Mutating a minibinder against a Bacillaceae nucleotidyltransferase domain-containing protein

The target was a nucleotidyltransferase domain-containing protein from Bacillaceae.

Target sequence: MSRHELRDHNLPKERDKLLQCILNDLTNDPDVLGIYLGGSLAKGNYDRYSDIDLHIIVSPESRNEFIRNKCVRPRKWGTVLFFEGHPSTPVIVSHFDCFVKVDTFYKEPGELTPLSLAVWIESTL

Starting binder sequence: GEITIYLNSNEKKGLYIAIIELPDGREVDLEAKNLSSLFRKIVNFLEDFPGVDVKMEAMKEKLEQYAEPMEKRIERVLAQQ

All structures and effects described here were predicted by computation, and none was confirmed by experiment.

1. Aspartate in place of Lys62 was predicted to be detrimental to binding. From the binder's second helix, the lysine had lain against target Leu81, Phe82, His95 and Phe99 and hydrogen-bonded to the Phe99 backbone. The variant could not be placed reliably, perhaps because a short, acidic side chain suits this largely hydrophobic patch poorly. The starting design remained the reference.

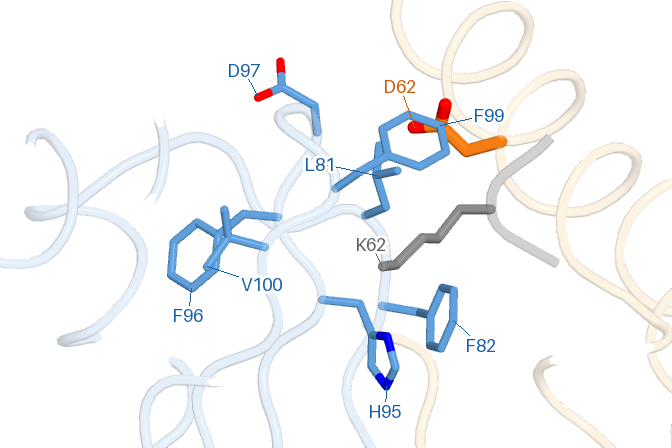
Aspartate (orange) in place of Lys62 (gray), overlaid on the earlier pose, with target residues including Leu81, Phe82, His95 and Phe99 in blue. Throughout, dashed lines are the polar contacts of just the one model drawn; the text counts only contacts that most of the models share.

2. The binder was given methionine in place of Tyr6, and its predicted affinity rose. On the first strand, the tyrosine had contacted target Cys71 and Ile92, whereas methionine settled against Phe83, Gly85, His86 and Pro87. The binder also shifted, gaining a salt bridge from its Glu64 to target Arg3 and losing some contact with target Phe82. A flexible side chain may have fitted this loop more easily. This variant became the reference.

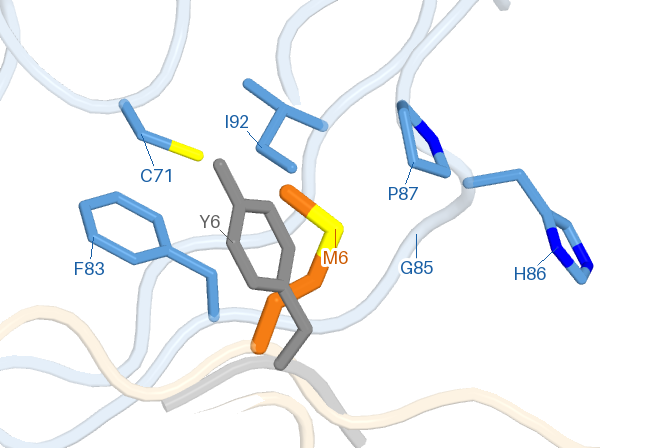
Methionine in place of Tyr6, with target Cys71, Phe83, Gly85, His86, Pro87 and Ile92.

3. The binder with tryptophan in place of Glu2, isoleucine in place of Met6 and glutamine in place of Glu68 was expected to bind far less avidly than the reference. No dependable pose emerged. Glu2 had formed a salt bridge with target Arg75 and Met6 had covered the target loop, while Glu68 had no stable partner. Either lost interaction could have mattered.

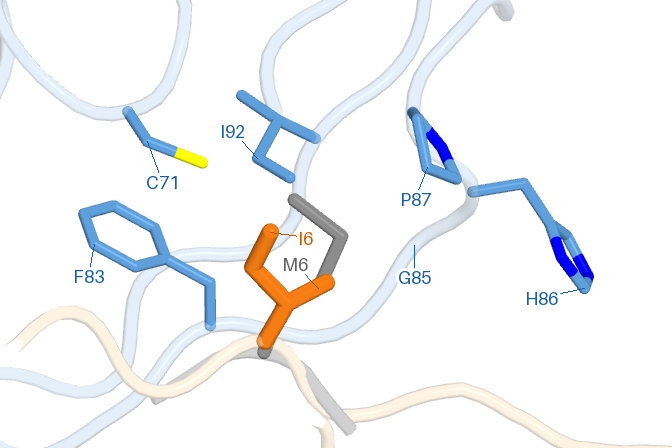
Isoleucine in place of Met6, overlaid on the earlier pose near target Phe83, His86 and Pro87.

4. Leucine in place of Met59 was modelled as beneficial for binding. The methionine, in the second helix, had touched target Leu81 and Phe82. Leucine kept only Leu81, but binder Leu63 and Tyr66 regained contact with target Phe82, suggesting that the branched side chain let the helix sit better. The mutation was carried forward.

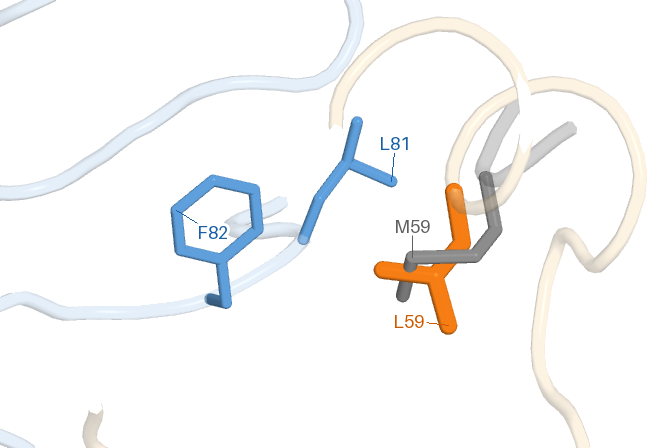
Leucine in place of Met59, with target Leu81 and Phe82.

5. With alanine in place of Leu59, the computed affinity fell. Alanine touched target Phe82 instead of Leu81, and the binder moved, breaking the hydrogen bond from its Tyr66 to target Glu84. A methyl group was probably too small to hold the helix in position, and leucine stayed.

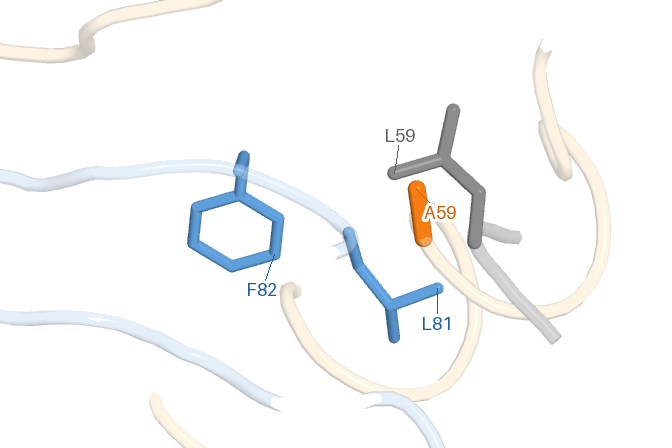
Alanine in place of Leu59, with target Leu81 and Phe82.

6. The binder with threonine in place of Ile19 was predicted to bind about as avidly as the reference. This second-strand isoleucine had only grazed target Pro87, and threonine made no lasting contact, so there was apparently little to lose. The mutation was not kept.

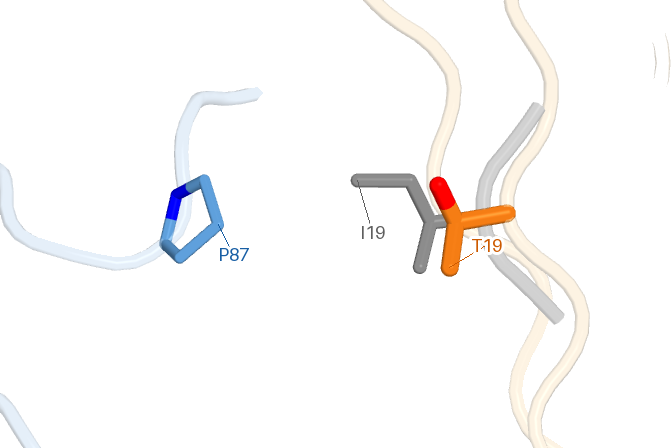
Threonine in place of Ile19, with target Pro87.

7. Threonine in place of Asn8 and arginine in place of Tyr66 were together predicted to be beneficial. Threonine retained the first strand's hydrogen bond to the target Gly85 backbone and added one to His86. In the second helix, arginine stayed against target Phe82, gave up His95 and turned a hydrogen bond with Glu84 into a salt bridge. Either polar gain could have helped, and both mutations entered the reference.

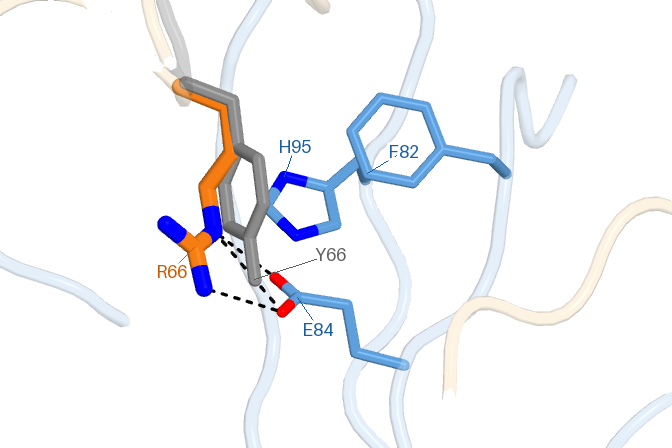
Arginine in place of Tyr66, with target Phe82, Glu84 and His95.

8. The binder received arginine in place of Glu75, and its modelled affinity held steady. Neither residue engaged the target from this third-helix position, which may explain why reversing the charge mattered little. A hydrogen bond between binder Glu61 and target His4 disappeared without evident cost. The reference was unchanged.

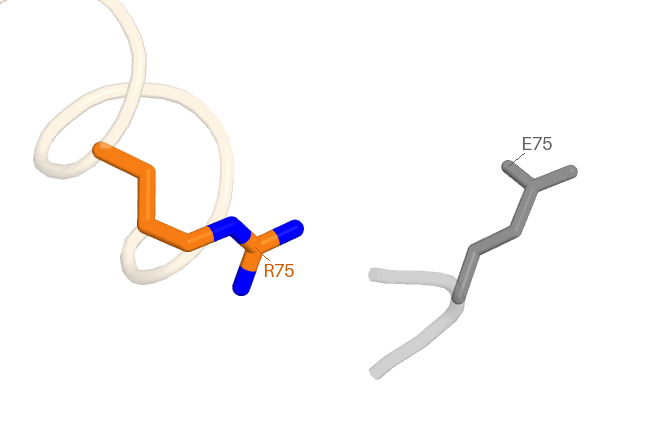
Arginine in place of Glu75, with no target residue near enough to show.

9. With methionine in place of Leu7, tyrosine in place of Leu59 and alanine in place of Leu63, the binder was expected to bind far less avidly than the reference. Leu7 and Leu63 had both rested on target Phe82, and Leu59 on target Leu81. The variant's placement was uncertain. Reshaping the whole hydrophobic cluster probably spoiled its fit, though no single mutation could be blamed.

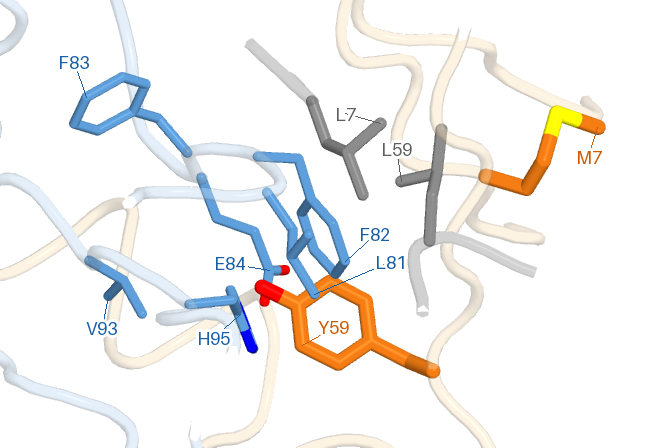
Methionine in place of Leu7 and tyrosine in place of Leu59, overlaid on the earlier pose near target Leu81 and Phe82.

10. Isoleucine in place of Ser9 was computed to be strongly detrimental to binding. The serine, on the first strand, had merely brushed target His86, yet the variant found no convincing pose. So slight a contact did not explain the loss, although a bulky, branched side chain might have crowded the strand's end.

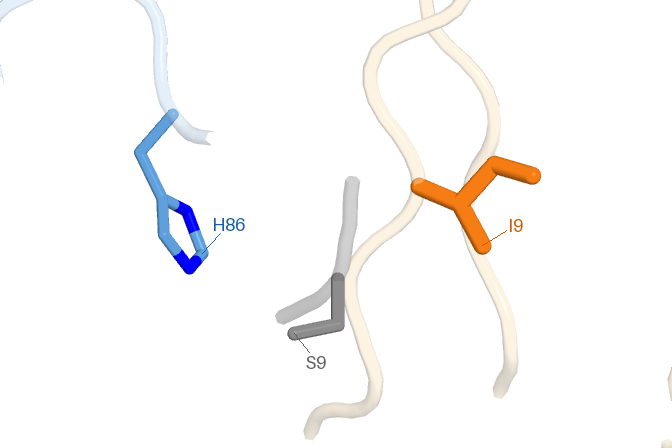
Isoleucine in place of Ser9, overlaid on the earlier pose beside target His86.

11. The binder was modified with methionine in place of Leu59, aspartate in place of Glu61 and lysine in place of Leu63, and its predicted affinity fell steeply. Glu61 had formed a salt bridge with target Arg7 and contacted His4 and Phe99. With no reliable pose, the causes could only be inferred: aspartate may have fallen short of those partners, lysine brought charge toward target Phe82, and methionine undid an earlier gain.

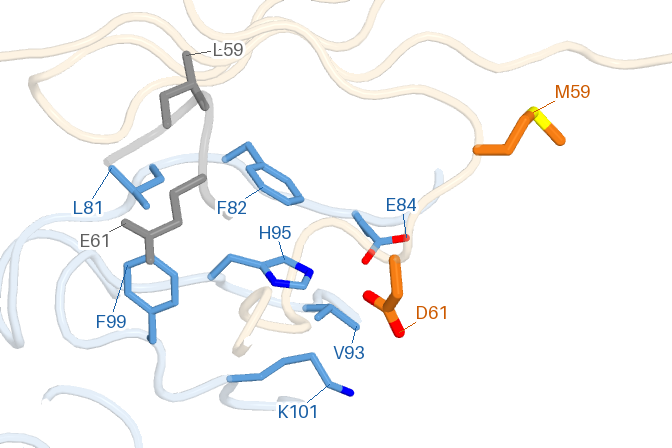
Aspartate in place of Glu61 and methionine in place of Leu59, overlaid on the earlier pose near target Leu81, Phe82 and Phe99.

12. The binder with glutamate in place of Asp29 and glutamine in place of Lys41 was expected to bind about as avidly as the reference. These positions, on the third strand and first helix, had no persistent target contact before or after. Binder Gln80 picked up a contact with target Glu5, but the variant was not adopted.

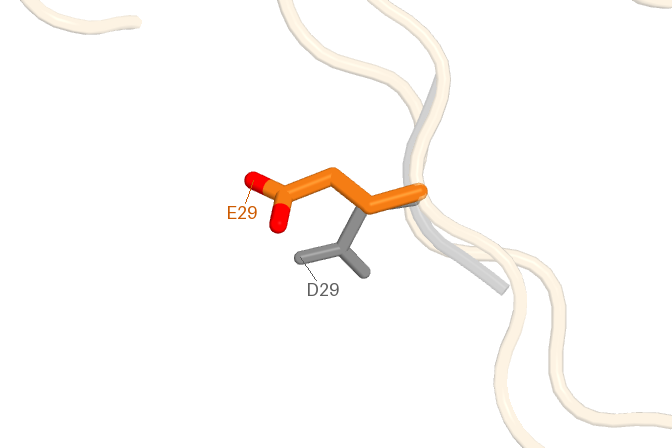
Glutamate in place of Asp29, with no target residue near enough to show.

13. Aspartate in place of both Glu61 and Leu63 was predicted to be highly detrimental to binding. The complex could not be modelled with confidence. Again the acid reaching for target Arg7 had been shortened while a charge replaced the leucine on target Phe82, so the two possible penalties remained inseparable.

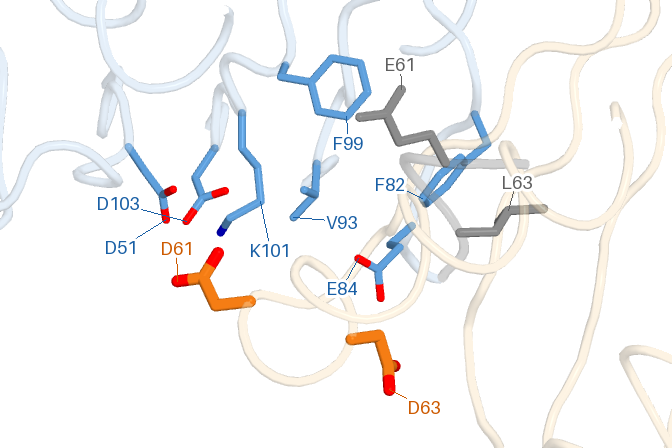
Aspartate in place of Glu61 and Leu63, overlaid on the earlier pose near target Phe82, Glu84 and Phe99.

14. With tyrosine in place of Met6 and serine in place of Thr8, the computed affinity dropped sharply. Tyrosine made broader contact than methionine, reaching target Cys71 and Ile92 and hydrogen-bonding to the His86 backbone. Serine, however, only skimmed target Gly85, losing threonine's hydrogen bonds to Gly85 and His86. Since tyrosine had already fared worse than methionine, both mutations may have contributed, and more contact clearly did not guarantee a better prediction.

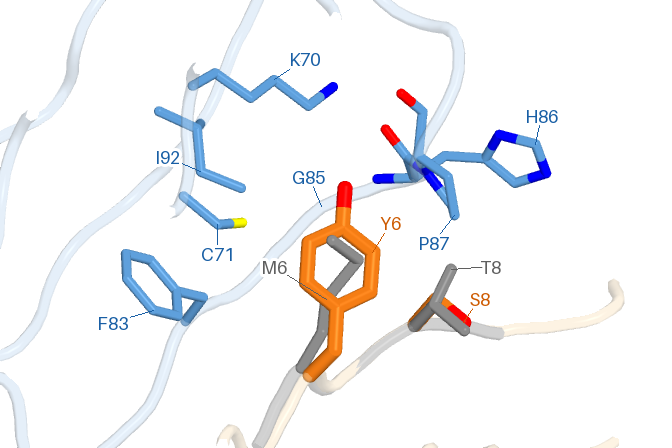
Tyrosine in place of Met6 and serine in place of Thr8, with target Cys71, Phe83, Gly85, His86 and Ile92.

15. The binder with lysine in place of Ser36 was modelled to bind about as avidly as the reference. Neither side chain held on to the target from the first helix. Binder Lys55 gained a contact with target Thr79 to no apparent benefit, and the reference stood.

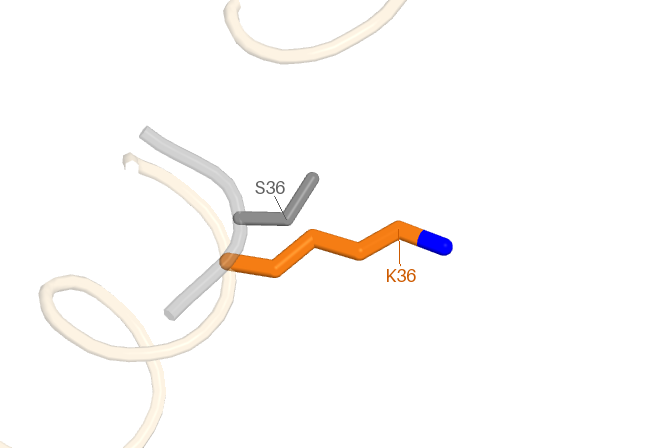
Lysine in place of Ser36, with no target residue near enough to show.

16. Glutamine in place of Thr8, together with tryptophan in place of Lys55, was predicted to be very detrimental. Glutamine kept the hydrogen bond to the target Gly85 backbone but only leaned against His86. In the binder loop, Lys55 had made a salt bridge with target Asp97, whereas tryptophan found no stable partner. Either lost polar interaction could have been responsible.

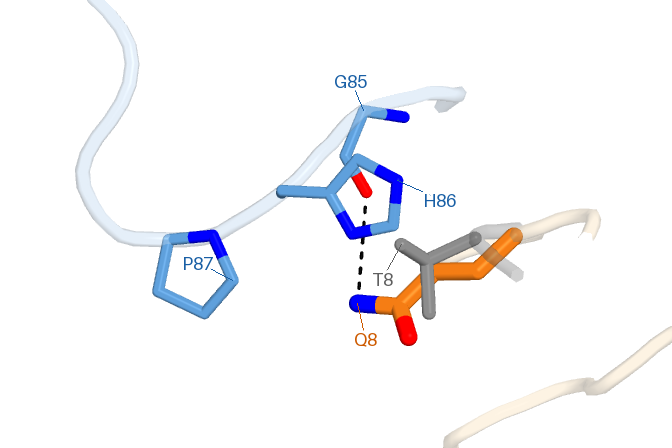
Glutamine in place of Thr8, with target Gly85, His86 and Pro87.

17. The binder took glutamate in place of Asp29, lysine in place of Ser36 and arginine in place of Lys62, and its predicted affinity rose. Arginine preserved the packing against target Leu81, Phe82, His95 and Phe99, but hydrogen-bonded to His95 instead of the Phe99 backbone. The other mutations lay off the interface and had appeared in neutral variants, which pointed toward arginine, although it was never tested alone. All three were carried forward.

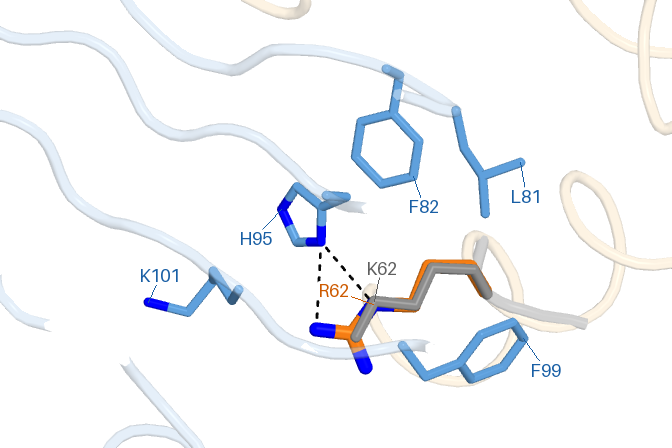
Arginine in place of Lys62, with target Leu81, Phe82, His95 and Phe99.

18. The binder with asparagine in place of Met6 and alanine in place of Val77 was expected to bind less avidly than the reference. Asparagine still touched target Phe83 but lost His86 and Pro87, and it hydrogen-bonded to the Gly85 backbone while binder Thr8 ceased to. In the third helix, alanine lost the valine's contact with target Tyr49. Reduced hydrophobic packing at either site was a plausible cause, and neither mutation was kept.

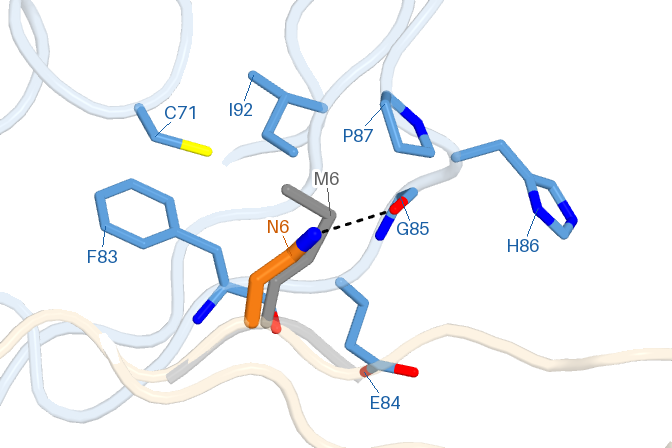
Asparagine in place of Met6, with target Phe83, Gly85, His86 and Pro87.

The best design was variant 17, which had a confidently modelled interface and was predicted to bind far better than the start. It had acquired Met6, Thr8, Glu29, Lys36, Leu59, Arg62 and Arg66.

Final binder sequence: GEITIMLTSNEKKGLYIAIIELPDGREVELEAKNLKSLFRKIVNFLEDFPGVDVKMEALKERLEQRAEPMEKRIERVLAQQ

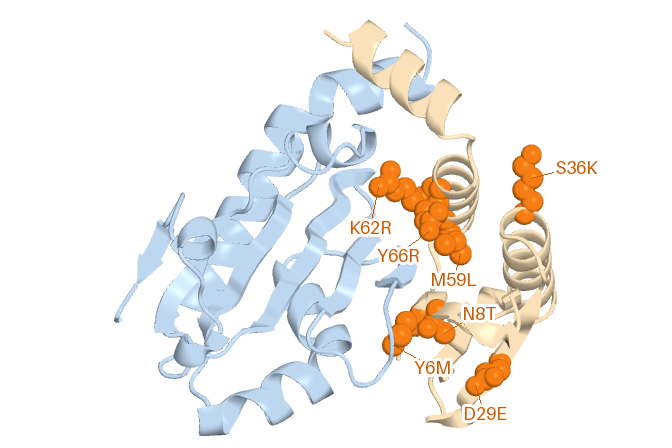
The whole final complex, with the target pale blue, the binder pale orange and side chains that differ from the start as orange spheres.

The predictions favored a binder that paired a strand with this target, through backbone hydrogen bonds from binder Ile5 and Leu7 to target Phe83 and Gly85. Along that strand they preferred flexible, hydrophobic methionine at position 6, and the best designs had threonine at 8 bonding to target Gly85 and His86, with a small serine at 9.

In the second helix they favored leucines at 59 and 63 over target Leu81 and Phe82, and a long, basic side chain at 62 against target His95 and Phe99. Complementary charges surrounded this patch, with binder Glu2, Lys55, Glu61 and Arg66 meeting target Arg75, Asp97, Arg7 and Glu84, respectively.

The predictions disfavored aspartate at binder position 62, alanine at 59 and isoleucine at 9. Variants that charged position 63, shortened Glu61 or removed the salt bridges at 2 or 55 also fared poorly, though always with other mutations present. Mutations confined to positions away from the interface made little predicted difference.